Designing a minibinder against peptidyl-prolyl cis-trans isomerase

Target: MPSGVVVQTLTKGTGPSPKASDSVKVHYRGTLTDGKEFDSSYKRGQPISFPLNRVIPCWTEGVQKMQVGGKAKLTCPAATAYGANGVPGTIPPNATLNFEVELLGIGG

Starting binder: SIRRLERRVEETIEEIRRIARRAYMEGEESEEEMKFIYEAARAILEYEKTGSLRGLRELVAKSKVSSEKAKRVKRKLRRLIRLAEELARERRRQ

Predicted complex (target, then binder):
């Protein structure tokens, strides 16, 4: 993709694909390139919902390629994620991120 | 106990970091509120490295925030300061 976002399907879903104007419900796990986990909805036991047009560009672009019921790995260059600043103590500056995303539903 | 206070400090830090990551992800806060959230993360890192609460205290005292996430961060910073102060007192007594 021109942005450098990579979407690797892990489980192909059987449902529809969301559009940028949709909200989505997901489970996700975020890791740095060295494998260090920085976030996980699985550990909290609660899926989360986002409007796709109000999230980091990596998710806006990548989750639209998924189908409900599916799981994918998103590779997010820093420009599509937390940028040059990062989030001190948790996301380094200029970090490429990996997200494992399970798309549970559209709408919300 | 010292261990219980350490756990509460660590949990509070993680809560703040999670809110910060969500704020960046969702993009709902103003530029000024995002700066406040960034500075909170910086001040926590300083505390973790040096034990100093100076940055956290200054930030809480100076900040004026209105969004839900920024207000939650400010409340948790106050809690962090209180827990860290209690932890320091307990360590001096040991």

Every structure and every change in binding described here comes from prediction, not experiment.

1. What does E26->H + G27->R do to the starting binder? It is expected to help greatly, and this mutant becomes the working design. In the binder's loop, H26 keeps the glutamate's contact with target F50, while R27 rests against target V55 where glycine only grazed target R54. Binder R22 also gains a salt bridge to target D39, and binder R18 no longer crowds the like-charged target R44. Any of these may contribute.

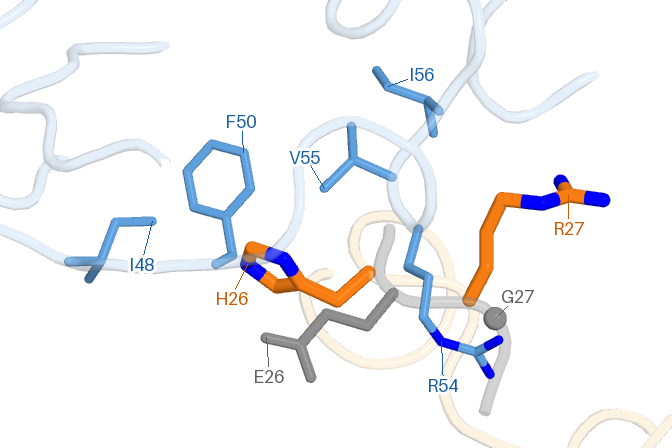
E26->H + G27->R near target F50, R54 and V55, with old side chains gray, new ones orange and target residues blue. The close-ups each come from a single predicted structure, whose polar contacts are dashed; the discussion ignores those that don't recur across predictions.

2. How does R17->S + R22->W + H26->L compare? These substitutions are expected to hurt badly. On the binder's first helix, S17 hydrogen-bonds to target T90 in place of arginine's packing on G89 and T90, and W22 trades the salt bridge to target D39 for contact with Y28 and I48. L26 still meets target F50. Losing R22's charge pairing is a plausible cause, although binder R21 picks up a bridge to D39.

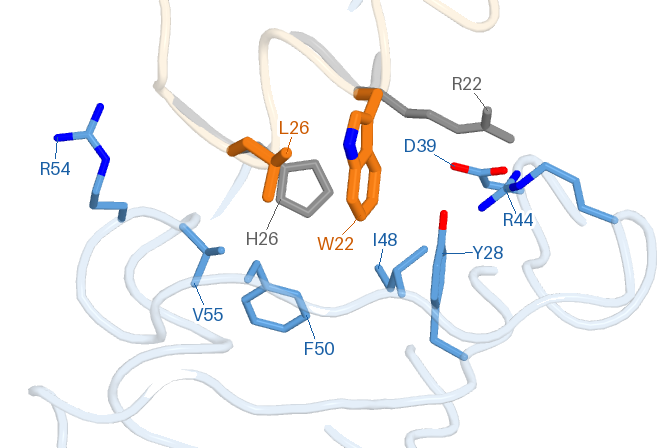
R22->W and H26->L beside target Y28, D39, I48 and F50.

3. What about R22->V + A41->E? The pair is expected to hurt severely, and no reliable bound structure emerges. Valine cannot replace the salt bridge to target D39, and glutamate puts a charge on the second helix where a small alanine lay against target P88. Either could be responsible.

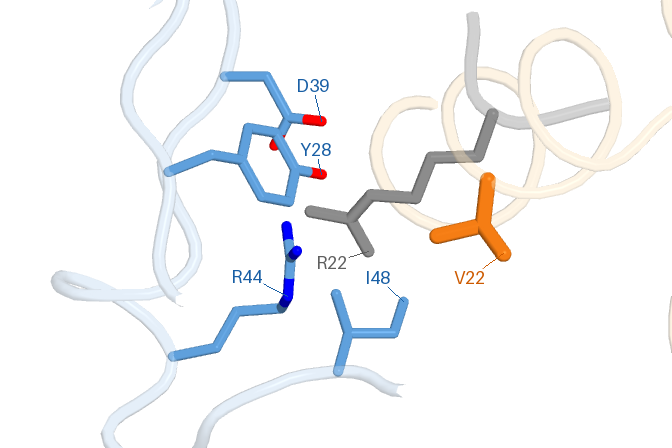
R22->V with target Y28, D39, R44 and I48.

4. Where does Y24->F + Y38->P + L45->I lead? It is expected to hurt a great deal, and the binder shifts on the target. F24 lies against target Y28, I48 and F50 instead of Y82 and V87. P38 retains target N85 but loses P88, which I45 now contacts. Binder R22 loses its salt bridge, and the backbone hydrogen bond to target I56 passes from binder M25 to A23. Proline may disturb the second helix, but its effect is not isolated.

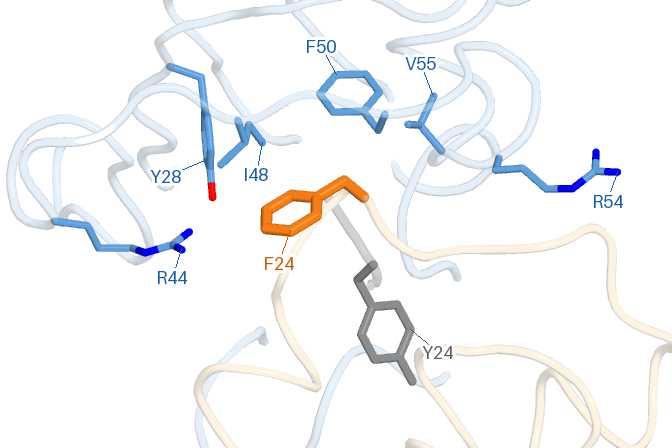
Y24->F near target Y28, I48 and F50, with the old binder laid onto the new pose.

5. What happens with M25->F + R27->V? Together they are expected to hurt. At the end of the first helix, F25 keeps methionine's backbone hydrogen bond to target I56 and its packing on I56 and W59, exchanging F99 for V55. V27 gives up arginine's contact with target V55 and makes a backbone hydrogen bond to R54. This mutant alone cannot tell us which substitution carries the cost.

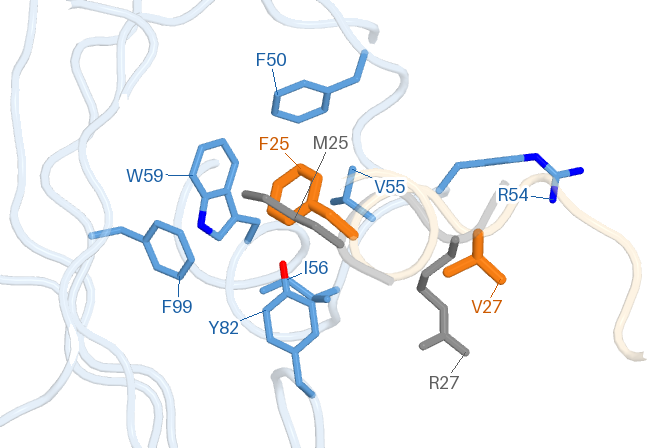
M25->F + R27->V among target R54, V55, I56, W59 and F99.

6. And R21->E on its own? A large loss: the charge reversal is expected to hurt. Arginine hydrogen-bonded to target T90 and the backbone of F38, and packed on F38, T90 and I91. Glutamate stays against F38 and T90 and hydrogen-bonds to target Y82, but brings its negative charge close to target D39. Binder R22 also loses its bridge to D39, so repulsion at this aspartate is a likely explanation.

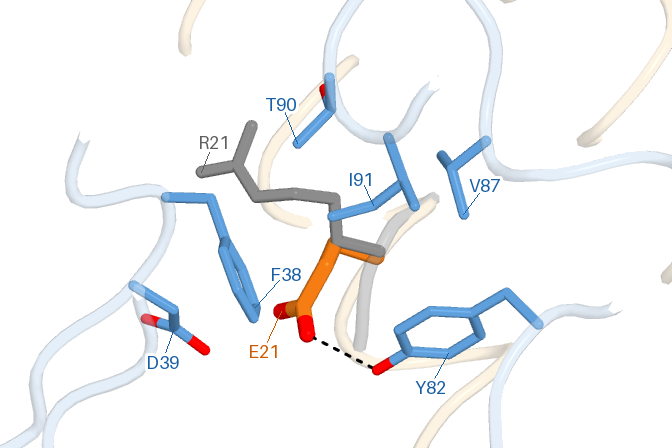
R21->E beside target F38, D39, Y82 and T90.

7. How does the binder respond to R27->H + L45->V? Predicted binding is essentially unchanged, and the working design stays. H27 preserves arginine's packing on target V55 and adds a hydrogen bond to its backbone. V45 settles against target P88, which leucine only brushed. The added contacts bring no evident net benefit.

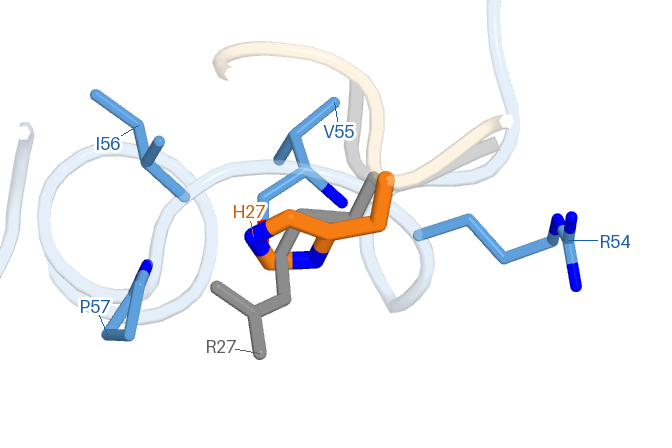
R27->H next to target R54, V55 and I56.

8. What does M25->F do alone? It is expected to help, and it joins the working design. As before, F25 holds the backbone hydrogen bond to target I56 and packs on V55, I56 and W59, where methionine touched I56, W59 and F99. A rigid aromatic ring probably fills this hydrophobic pocket better. The result also points to R27->V as the liability in mutant 5.

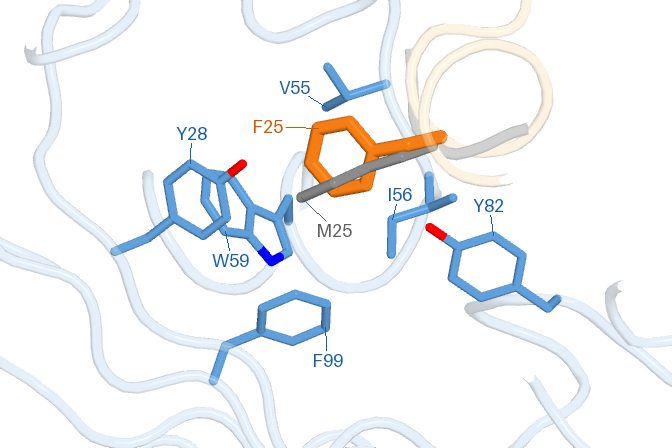
M25->F among target V55, I56, W59 and F99.

9. What follows from R18->K + R22->L + E28->F? The combination is expected to hurt heavily, leaving no dependable binding pose. K18 keeps a positive charge at a position that sat near target R44, and F28 replaces a loop glutamate that hardly reached target R54. Leucine can supply neither R22's salt bridge to target D39 nor the hydrogen bond it now makes to target Y28, making position 22 the leading suspect.

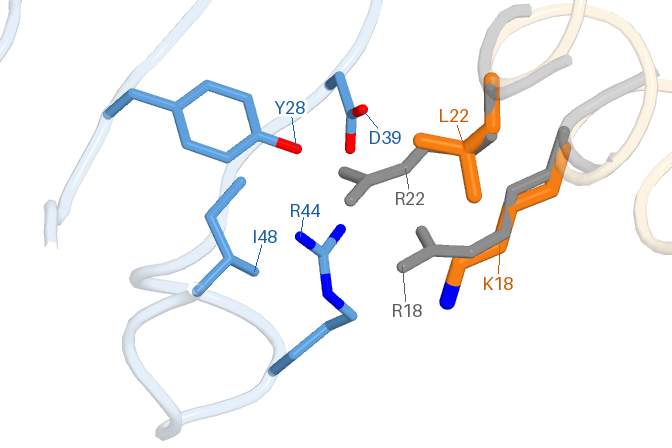
R22->L and R18->K near target Y28, D39 and R44, with the mutant laid onto the earlier design's pose.

10. How does R18->E + R21->V + R42->K fare? It is expected neither to help nor to hurt, and is not kept. E18 removes the like charge near target R44 but finds no stable partner, and K42 meets target P88 as arginine did. V21 loses arginine's hydrogen bonds to target F38 and T90, yet packs on F38, D39, Y82, V87, T90 and I91. Nonpolar packing can apparently stand in for those bonds, which suggests that glutamate's charge was the trouble in mutant 6.

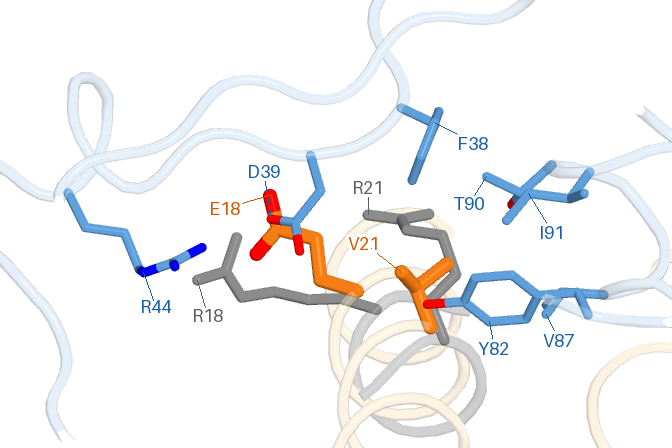
R21->V and R18->E with target F38, D39, R44, V87 and T90.

11. What comes of R22->W + R42->Y + L45->H? This mutant is expected to hurt considerably. W22 makes no lasting contact, forfeiting arginine's links to target Y28 and D39. Y42 only skims target P88, on which arginine packed, and H45 stays as peripheral as leucine was, just reaching target G89. The rings seem to offer nothing in return for what is lost.

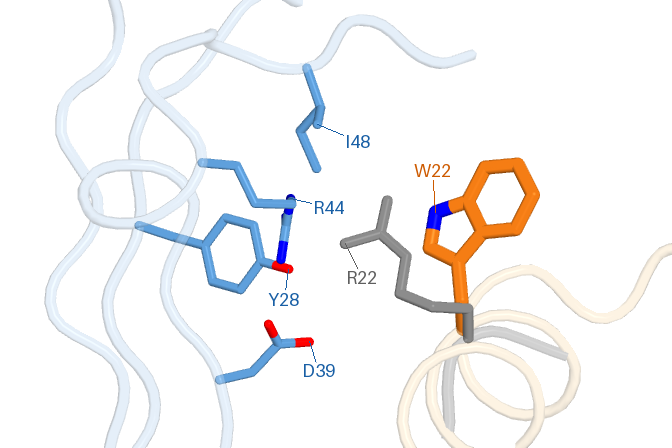
R22->W near target Y28, D39 and R44.

12. What is the effect of R21->V + Y24->L + K69->R? It is expected to help, and all three substitutions enter the working design. V21 replaces arginine's side-chain hydrogen bonds with packing on target F38, D39, V87 and T90, keeping its backbone bond to Y82. L24 covers target Y82 and V87 as tyrosine did, while position 69 stays off the interface. Binder F25 gains target F50 and F99, and binder H26 gains P51. Smaller side chains may let the helix seat more snugly, though no single substitution can be credited.

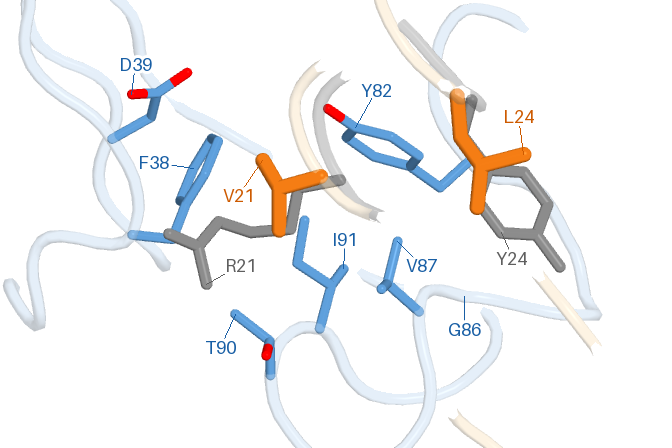
R21->V and Y24->L against target F38, Y82, V87 and T90.

13. Where does L24->M + R27->E leave us? With a mutant whose substitutions are expected to hurt. M24 keeps target Y82 but lets go of V87. In the working design, R27 now hydrogen-bonds to target R54 and the backbone of A81. E27 retains the backbone pairing with R54 and packs against it, but loses A81 and forms no salt bridge. Binder H26 also loses target V55, so the cost may be spread across helix and loop.

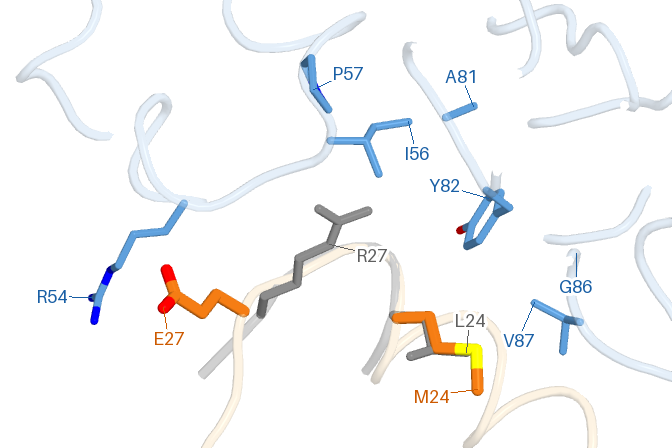
R27->E and L24->M near target R54, A81, Y82 and V87.

14. What should we make of R17->K + R22->M + H26->L? The set is expected to hurt. K17 loosens arginine's contact with target G89, and M22 only grazes target Y28 and D39, without arginine's polar bonds. L26 reaches just target F50, whereas histidine also touched P51, R54 and V55. Binder F25 and R27 lose contacts too, suggesting a generally looser fit.

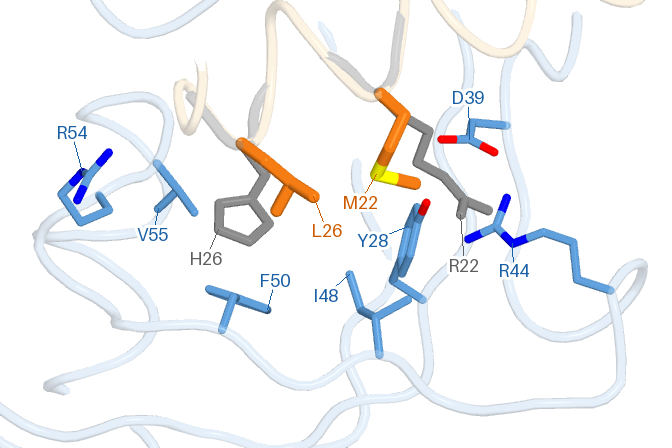
H26->L and R22->M with target Y28, D39, F50, R54 and V55.

15. How about R22->Q + F25->G + A41->L? These are expected to hurt sharply. G25 preserves the backbone hydrogen bond to target I56 but abandons the ring's packing on F50, V55, I56, W59, Y82 and F99. Neutral Q22 loses arginine's bonds to target Y28 and D39, while L41 touches target P88 as alanine did. The emptied pocket and missing salt bridge probably both matter.

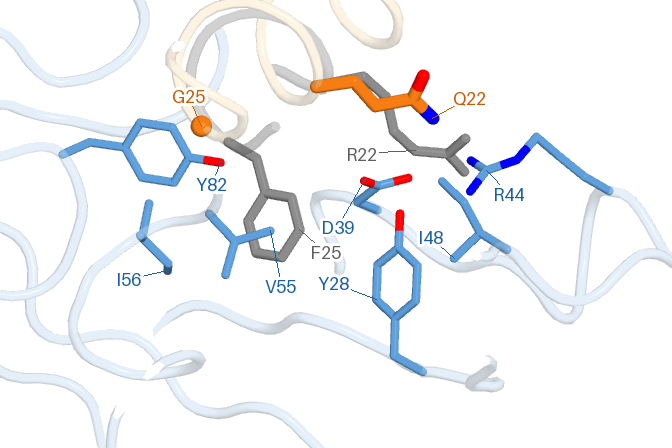
F25->G and R22->Q near target Y28, D39, V55, I56 and Y82.

16. What does H26->E + E28->P + L45->Y bring? It is expected to hurt substantially. Returning to glutamate at 26 keeps target F50 but drops P51, R54 and V55. P28, like the residue it replaces, scarcely meets target R54, and Y45 packs more fully than leucine on target P88 and G89. The lost histidine contacts, or a loop constrained by proline, may outweigh that added packing.

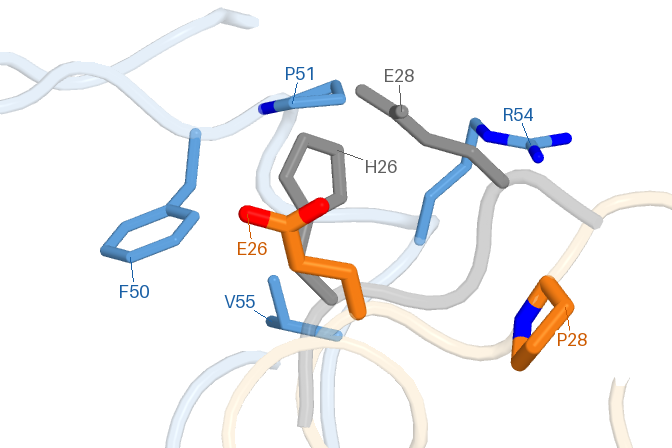
H26->E and E28->P beside target F50, P51, R54 and V55.

The best design overall is mutant 12, which carries R21->V + Y24->L + M25->F + E26->H + G27->R + K69->R. It is expected to bind far better than the starting binder, and its interface is predicted with confidence.

Final binder: SIRRLERRVEETIEEIRRIAVRALFHREESEEEMKFIYEAARAILEYEKTGSLRGLRELVAKSKVSSERAKRVKRKLRRLIRLAEELARERRRQ

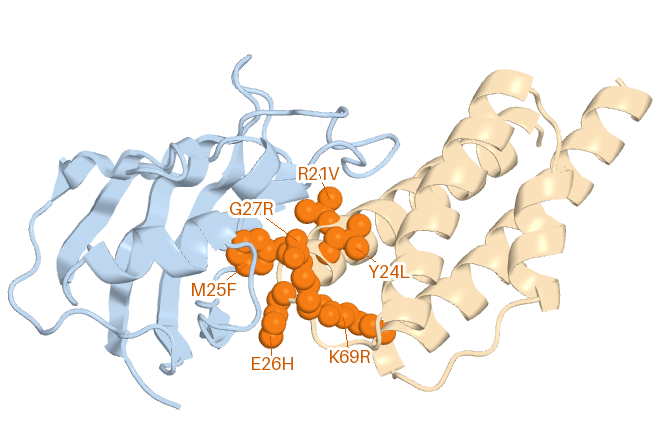
The final complex, with the target pale blue, the binder pale orange and side chains that differ from the start as orange spheres.

What does this target want from a binder? The predictions favor an aromatic anchor at binder position 25, filling the pocket of target F50, V55, I56, W59, Y82 and F99 while its backbone bonds to I56. Compact nonpolar residues at 21 and 24 suit the patch around target F38, Y82, V87 and T90. Arginine at 22 pairs with target D39 and Y28, and every mutant replacing it is expected to hurt, although none changes it alone.

In the binder's loop, the predictions favor histidine at 26, along target F50 and P51, and arginine at 27, near target R54 and A81, with histidine apparently tolerated there too. Binder Y38, A41 and R42 rest on target P88, and no change to that helix shows a benefit. The predictions argue against a negative charge at 21 and valine at 27. With less certainty, since other substitutions accompany them, they also disfavor glycine at 25, glutamate at 26, 27 or 41, and proline at 28 or 38.